# A helical minibinder against a DinB-like protein

The starting design is a 63-residue helical minibinder set against a DinB-like domain-containing protein from Acidobacteriota. All complexes described here are computer models, and the binding outcomes are predicted from them rather than measured.

Target sequence: MEYRSIAEIISEGETVRAATREFTSGITVAESERLADGEKWTLRELFEHVSLVDSSLLKLIQMLAAKSGPSETASNSVAGEFIERMNGVYTKKLEAPDRVRPTGNVAMSESLQSIEESFAALKAMAETLEGTDLMGLKYPHPYFGEMTAPEWMVLRNAHETRHVEQAKGILAKVRAQ

Starting design: MSKVLKELEKRLEKIDKELPNEEERDYLKKAIKTILEFFGDESDETIRDLTTFNELMYADFFQ

In silico complex, binder last:
């Protein structure tokens, strides 16, 4: 599978957002604050992390787009091989350093609202970018190397999907304890 | 040059000595150079957010 436009990436993002909303709609405040056996983050900490990454990705993508030029023939695409590599890496559990660790001081509902707002802003910006060539300017990723703005948009979808799967595991443990 | 850009230049000069992990050094050097070359006109707040983002990305994907 490949994406042939940023509109396709945003459309998949809408599917990811809808799945997250459905999953999180039944989670109580108490459940969000409980640390499960063997986990390092509560659900509220996990979604604080997702919201921080989403806000940072929005800023990065905005800056890449602002320095990109117009093109009547823009083909802002993402190769299927990149998507497969991205999804393969995102099956691994990772730990943040102390200085970027979630504080635990943000309510899960506030983080979820921030995630909504970041996506709405990204979608609105993407609508203005159909005539912009996003394929030339890149920003480095620690594993994938230099990535274009469309590739960073794919990462946003994969990152939320990965953490929602992690969150399902946490919630199951919280409810069994 | 802004205060935060001067801080990034100083970090770039010292990163080989301060960070033992080669993959982390290589990534952060690339990211700092990218900021200095293409995003030096951004606000100090935005550049600090990118600095935090670099560390988040390294931690999130790579150990």
């Amino acid at each position: 599978m490949e994406y042939r436009s940023i509109a396709e990436i945003i459309s998949e993002g809408e599917t990811v957002r809808a799945a997250t909303r459905e999953f999180t709609s039944g989670i109580t405040v108490a459940e969000s604050e409980r640390l499960a056996d063997g986990e390092k983050w509560t659900l509220r900490e996990l979604f604080e992390h997702v919201s921080l990454v989403d806000s940072s990705l929005l800023k990065l993508i905005q800056m890449l787009a602002a320095k990109s030029g117009p093109s009547e023939t823009a083909s802002n695409s993402v190769a299927g091989e990149f998507i497969e590599r991205m999804n393969g890496v995102y099956t691994k559990k990772l730990e943040a350093p102390d200085r970027v660790r979630p504080t635990g001081n943000v309510a899960m509902s506030e983080s979820l609202q921030s995630i909504e707002e970041s996506f709405a802003a990204l979608k609105a910006m993407a609508e203005t970018l159909e005539g912009t060539d996003l394929m030339g300017l890149k920003y480095p990723h620690p594993y994938f190397g230099e990535m274009t703005a469309p590739e960073w948009m794919v990462l946003r979808n994969a990152h939320e999907t990965r953490h929602v799967e992690q969150a399902k595991g946490i919630l199951a443990k919280v409810r069994a304890q | 040059m802004s205060k935060v850009l001067k801080e990034l230049e100083k970090r770039l000069e010292k990163i080989d000595k301060e960070l033992p992990n080669e993959e982390e050094r290589d990534y952060l050097k690339k990211a700092i150079k990218t900021i200095l070359e293409f995003f030096g006109d951004e606000s100090d707040e935005t550049i600090r957010d990118l600095t935090t983002f670099n560390e988040l990305m390294y931690a999130d994907f790579f150990q």

The binder's second helix lies along the target loop from Tyr139 to Pro142. The binder loop that follows sits by the target's Met63, Leu64 and Lys67. The third helix runs across a largely nonpolar target surface that includes Leu57, Leu60 and Trp152, and ends near the target's Glu95 and Pro97.

Every mutation is in the binder. Each mutant is compared with the parent sequence, meaning the best design up to that point.

## L50Y, N54S, L56Y and D60E

Binder Leu50 touches target Met63, Asn54 hydrogen-bonds to target Tyr139, and Leu56 rests against the target's Leu52, Val53 and Val100. Binder Asp60 hydrogen-bonds to the target's His49, His159 and His163 and forms a salt bridge with its Arg162.

The result is a predicted loss. Tyr50 adds contacts and Ser54 preserves the hydrogen bond, but Tyr56 retains only target Val100 and Glu60 bonds to His159 alone among the target histidines. The larger ring may fit poorly where leucine sat, though no mutation is isolated.

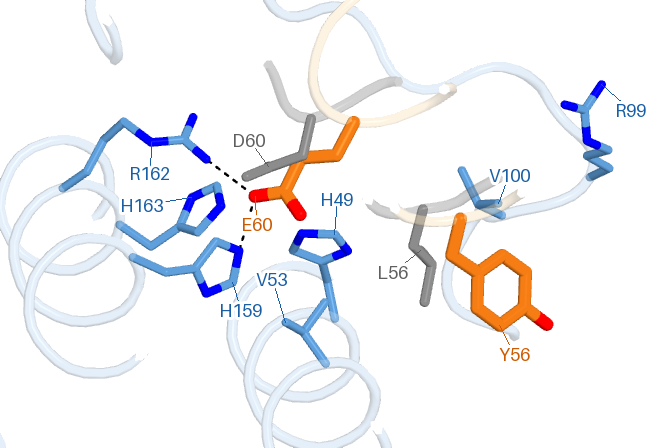
D60E and L56Y near target His49, Val53, Val100, His159 and Arg162, with old side chains gray, new ones orange and target residues blue. In every panel, a dashed line is a polar contact in that particular model; the text goes by what most predictions agree on, which may be fewer bonds.

## E42D, E55K, F61Q and F62K

Binder Glu42 lies against target Met63, and Glu55 pairs with target Arg99. The binder's Phe61 contacts target Val89, Tyr90 and His141, while its Phe62 meets target Tyr143.

By the model, this mutant is less likely to bind. Asp42 makes no lasting contact, Lys55 loses the salt bridge, Gln61 leaves target Val89 and Tyr90, and Lys62 leaves target Tyr143. Placing a positive charge near arginine while removing both rings plausibly accounts for the loss.

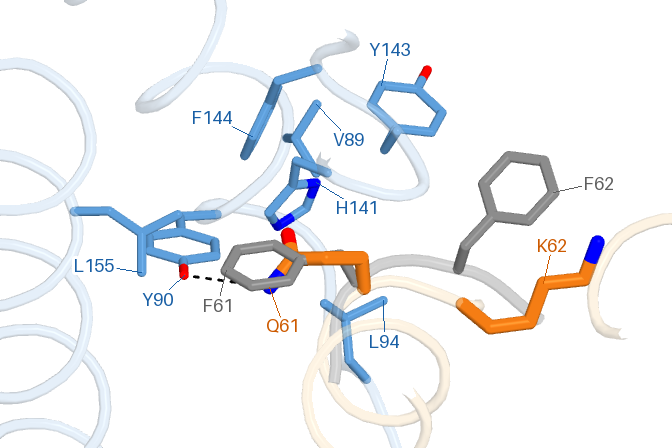
F61Q and F62K beside target Val89, Tyr90, His141 and Tyr143.

## E24L, F39A, Y58F and F61G

Binder Glu24 and Tyr58 only graze target Arg99 and Pro142, respectively. Binder Phe39 covers the target's Met63, Leu64 and Lys67, and Phe61 sits by its Val89, Tyr90 and His141.

Predicted binding is essentially unchanged, so the parent stays. Leu24, Ala39 and Gly61 contribute little contact, whereas Phe58 settles against target Pro142 and Tyr143 and makes a backbone hydrogen bond to the latter. This may offset the missing rings, neither of which appears indispensable.

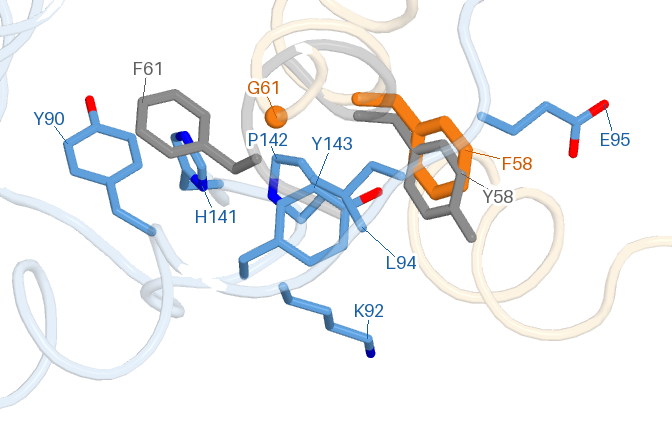
F61G and Y58F with target Tyr90, Leu94, Pro142 and Tyr143.

## I35A and T46R

Binder Ile35, in the second helix, brushes target Tyr139. Binder Thr46, in the third, touches target Met63.

The model predicts a loss. Arg46 still meets the methionine and Ala35 has no stable contact, so the contacts explain little. Arginine may be unwelcome near the target's Lys59, or the smaller alanine may weaken the binder's own core.

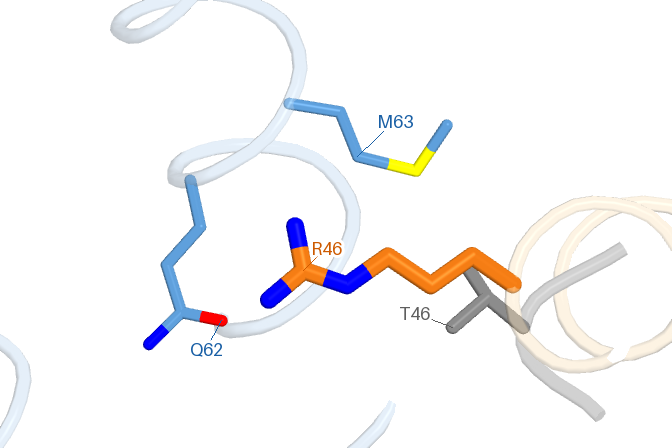
T46R next to target Gln62 and Met63.

## L56A and D60L

Both mutations fall in the third helix, where Leu56 contacts target Leu52, Val53 and Val100, and Asp60 engages the target's histidine cluster and Arg162.

This pair makes binding less likely in the model. Ala56 reaches only target Val100, and Leu60 trades the polar bonds for contact with target Leu94. Reduced nonpolar burial at position 56 is a plausible cost, but the two effects cannot be separated here.

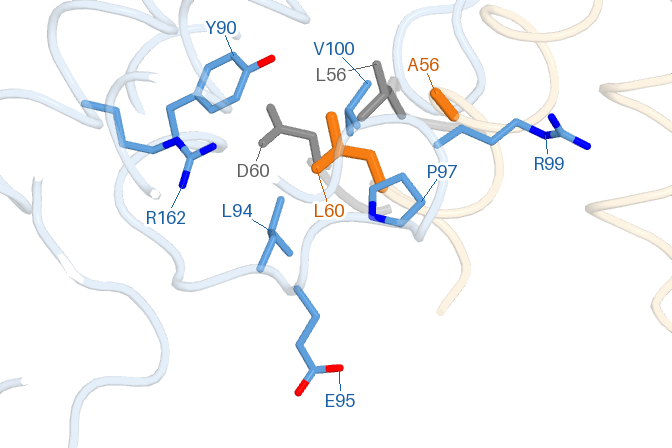
D60L and L56A among target Leu94, Val100 and Arg162.

## F39L and Q63Y

The binder's loop residue Phe39 lies over target Met63, Leu64 and Lys67. Its terminal Gln63 hydrogen-bonds to the backbone of target Glu95.

A predicted loss follows. Leu39 exchanges target Leu64 for Tyr139. Tyr63 gives up the Glu95 bond, instead meeting the target's Trp41, His49 and Ala96 and making a backbone hydrogen bond to its Arg162. The relocated chain end may be a poorer fit despite these new contacts.

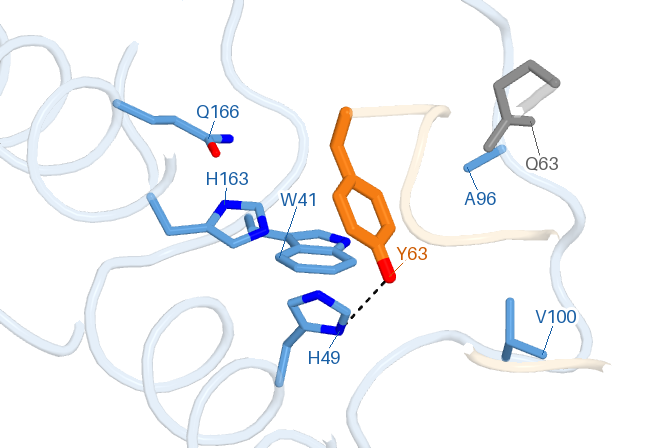
Q63Y near target Trp41, His49 and Ala96, with the old binder overlaid on the new pose.

## A31V, Y58W, A59K and D60L

Binder Ala31 and Tyr58 lightly touch the target's Tyr139–Pro142 loop. Binder Ala59 rests on target Ala96 and Pro97, and Asp60 bonds to the target histidines and Arg162.

The prediction stays about level, and the parent is retained. Val31 and Trp58 press against target Pro140 and Pro142, respectively, Lys59 reaches target Arg99 and Val100, and Leu60 contacts target His49. Better proline packing might balance the lost polar bonds, or those bonds may be worth little.

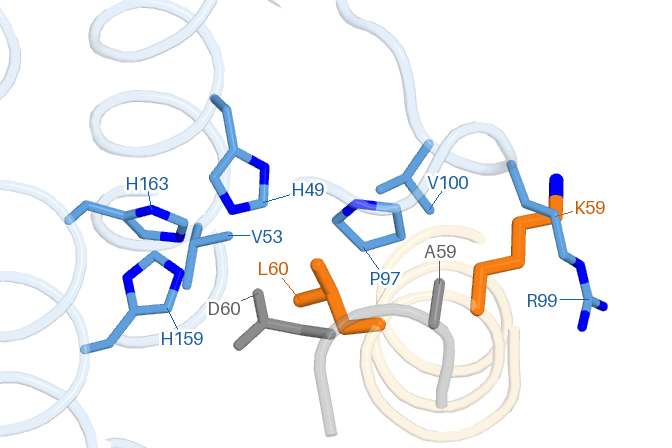
D60L and A59K beside target His49, Arg99 and Val100.

## F39L and D60S

Here the binder's Phe39, on target Met63, Leu64 and Lys67, is changed along with Asp60, the partner of the target histidines and Arg162.

The mutant is predicted to be less likely to bind. Leu39 again misses target Leu64, and Ser60 only skims the histidines. F39L has now appeared in two losses, which casts suspicion on it without isolating it.

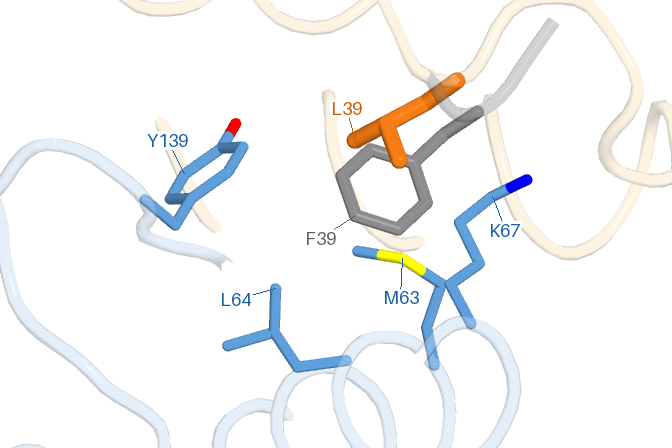
F39L with target Met63, Leu64, Lys67 and Tyr139.

## F39I and Q63N

These mutations replace the binder ring that covers target Met63, Leu64 and Lys67 and shorten the glutamine that bonds to target Glu95.

Modeled binding declines. Ile39 hardly reaches the target, and binder Phe38 takes over its patch. The salt bridge from binder Asp41 to target Lys67 disappears, as does the Glu95 bond. A rearranged loop and a looser chain end could both contribute.

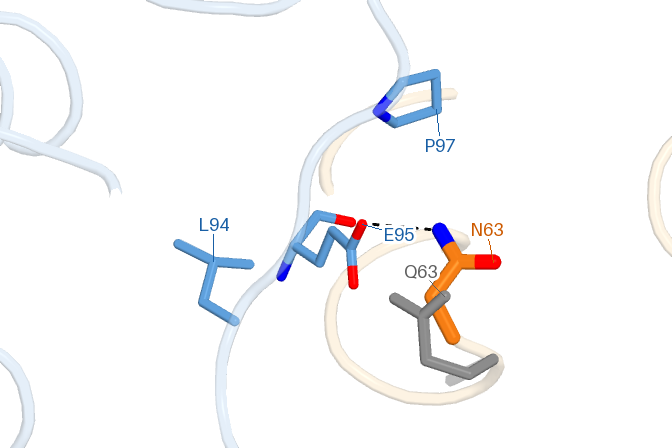
Q63N near target Leu94, Glu95 and Pro97.

## T52A and F62Y

In the third helix, binder Thr52 has no persistent target contact, and Phe62 leans on target Tyr143.

The pair gives a predicted gain and becomes the parent sequence. Tyr62 lies against target Pro142 and hydrogen-bonds to its backbone, an interaction suited to tyrosine's hydroxyl. Ala52 remains out of contact but may stabilize the helix, since alanine favors helices more than threonine does. Either could be responsible.

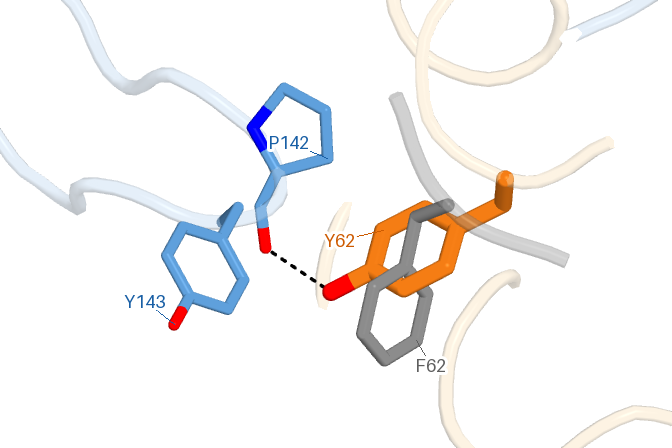
F62Y beside target Pro142 and Tyr143.

## A31V and F38Y

Both positions are in the binder's second helix. Ala31 grazes target Tyr139 and Pro140, and Phe38 grazes target Lys67.

Against the new parent, this is a predicted loss. Val31 meets target Pro140 and Tyr38 meets target Leu137, but binder Phe39 loses target Leu64 and binder Ala59 loses target Ala96. The added bulk may disturb neighboring contacts.

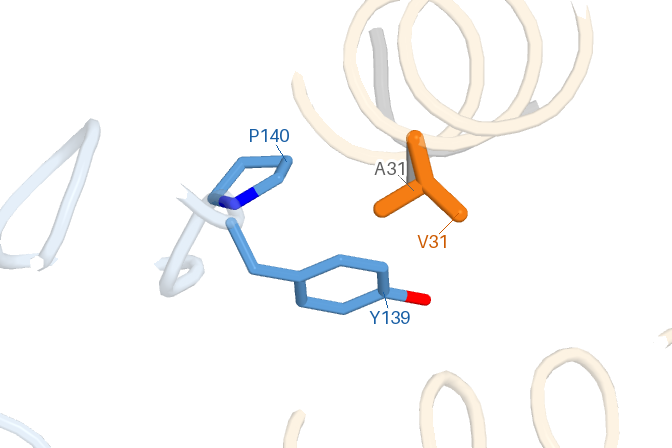
A31V next to target Tyr139 and Pro140.

## K17E, A31V, F38Y and N54S

The same two mutations, at lightly contacting positions, are joined by changes at binder Lys17, which has no steady contact from the first helix, and Asn54, which hydrogen-bonds to target Tyr139.

This combination is more likely to bind, by the model, and all four mutations carry forward. Tyr38 touches target Leu137 and makes a backbone hydrogen bond to target Lys67. Ser54 keeps the Tyr139 bond, and the third helix gains contacts with target Val100, Pro142 and Leu155.

The difference from the previous mutant lies in K17E, N54S or both. Serine may let the helix seat more closely, although its presence in an earlier loss shows that it guarantees nothing.

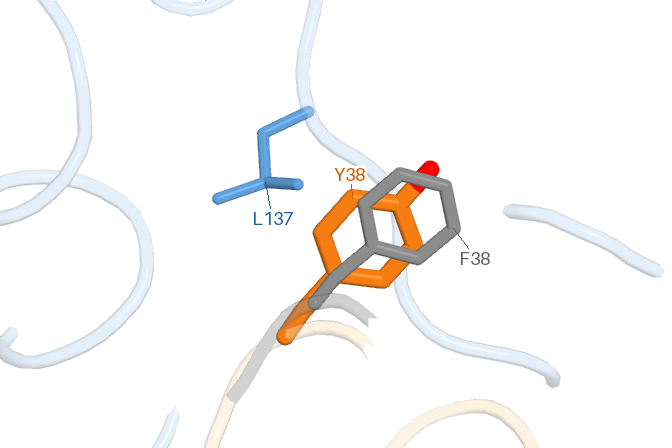
F38Y beside target Leu137.

## L28I, R48E, D60L and Y62F

Binder Leu28 and Arg48 make no sustained target contact. Asp60 now engages target His49, His159 and Arg162, while Tyr62 touches target Pro142 and Tyr143 and bonds to the proline's backbone.

The model sees no clear difference, so the parent stands. Ile28 and Glu48 stay out of contact, Leu60 rests on target His49, and Phe62 keeps its ring contacts without the hydrogen bond. Nonpolar contact seems able to substitute for the lost bonds.

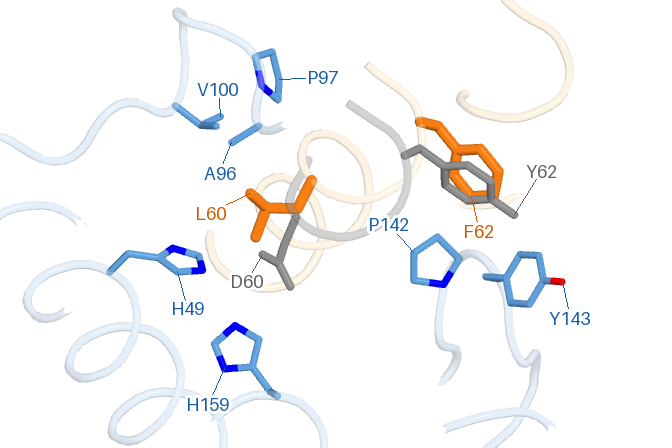
D60L and Y62F with target His49, Pro142, Tyr143 and His159.

## D41F, S54E, L56I and M57P

Binder Asp41 pairs with target Lys67, and Ser54 bonds to target Tyr139. Binder Leu56 contacts the target's His49, Leu52, Val53 and Val100, while Met57 nestles among its Val53, Pro142, Trp152 and Leu155.

The predicted loss is large. The model cannot place this mutant reliably, so no new contacts can be assigned. Proline is the leading suspect because it disrupts helices, but the lost salt bridge and the new charge at position 54 may also matter.

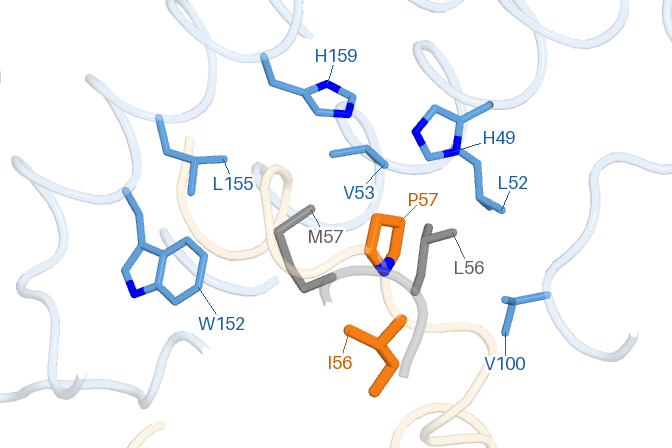
M57P and L56I near target Val53, Val100, Trp152 and Leu155, with the mutant overlaid on the parent's pose.

## D60L and Y62F

This mutant changes only the binder's Asp60, bonded to target His49, His159 and Arg162, and Tyr62, bonded to the backbone of target Pro142.

Predicted binding holds roughly steady, and neither mutation is kept. Leu60 again meets target His49, and Phe62 stays on target Pro142 and Tyr143. These polar bonds appear dispensable as a set, and the similar outcome with L28I and R48E suggests that pair has little net effect.

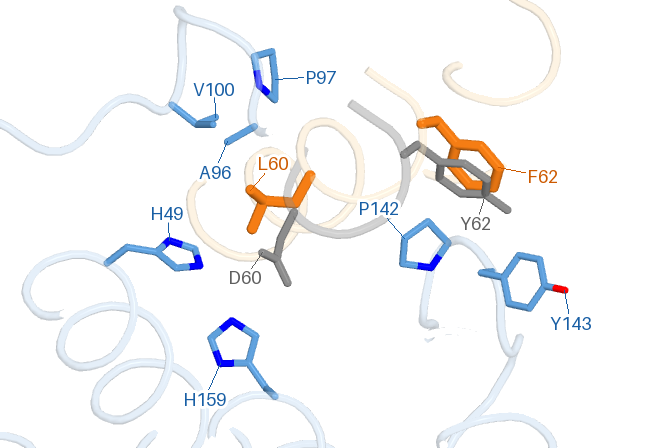
D60L and Y62F near target His49, Pro97, Pro142 and Tyr143.

## T46D and D60A

Binder Thr46 touches target Met63 early in the third helix. Near the helix's other end, Asp60 engages target His49, His159 and Arg162.

The outcome is a predicted gain, and this mutant becomes the parent sequence. Asp46 keeps the methionine contact and forms a salt bridge with target Lys59, replacing the one from binder Asp49. Ala60 only brushes target Glu95 and Pro97.

An acid at position 46 may suit the nearby lysine, consistent with the loss when T46R was included. Alanine may also favor the helix and avoid the cost of burying a charge.

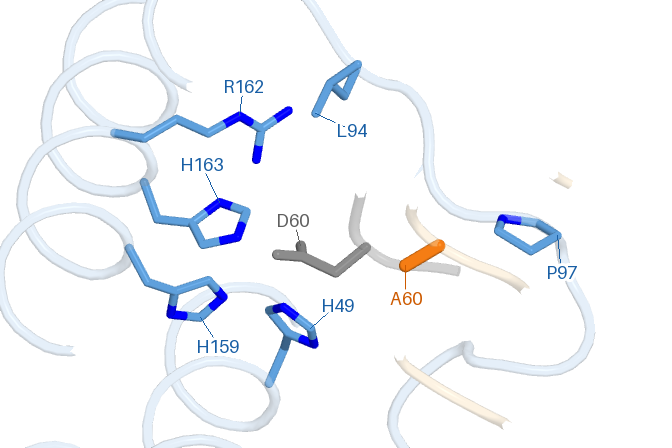
D60A with target His49, Pro97, His159 and Arg162.

## Y27I, S54L, L56V and F61I

Binder Tyr27 lies along target Pro140, His141 and Pro142 and hydrogen-bonds to the Pro140 backbone. Ser54 bonds to target Tyr139, Leu56 touches target Val100, and Phe61 contacts target Val89, His141 and Tyr143.

By the model, this mutant is far less likely to bind, and its pose shifts. Ile27 retains only target Pro142, Leu54 touches target Tyr139 without a hydrogen bond, Val56 moves to target Pro97 and Asp98, and Ile61 keeps only target Tyr143. Losing rings and hydrogen bonds together probably loosens the hold on the target loop.

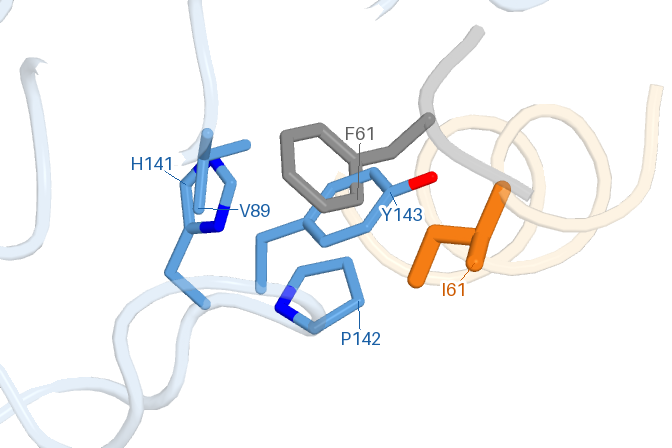
F61I beside target Val89, His141, Pro142 and Tyr143.

## The best design and what the target favors

The best design carries K17E, A31V, F38Y, T46D, T52A, N54S, D60A and F62Y. It is predicted to be far more likely to bind than the starting design, with a confidently modeled interface.

Final design: MSKVLKELEKRLEKIDEELPNEEERDYLKKVIKTILEYFGDESDEDIRDLTAFSELMYAAFYQ

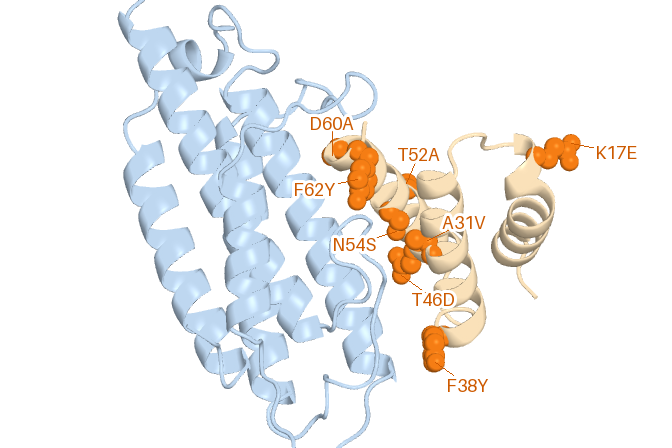
The final complex, with the target pale blue, the binder pale orange and side chains that differ from the start shown as orange spheres.

The predictions favor a binder that embraces the target's Tyr139–Tyr143 loop, with aromatic rings at binder positions 27, 58, 61 and 62 and a small hydrogen-bonding residue at 54. In the best model, binder Leu50, Phe53, Leu56 and Met57 provide the nonpolar center, while Phe39 covers target Met63 and Gln63 bonds to target Glu95. Acids at binder positions 41 and 46 complement target Lys67 and Lys59. Position 60 does not need its original charge and holds alanine in the best design.

The predictions argue against proline in the third helix, arginine at binder position 46, and removing several rings from the target loop together. Every replacement of binder Leu56 or Gln63 accompanies a predicted loss, as does leucine or isoleucine at 39. Because mutations always come in groups, these preferences remain inferences about each position.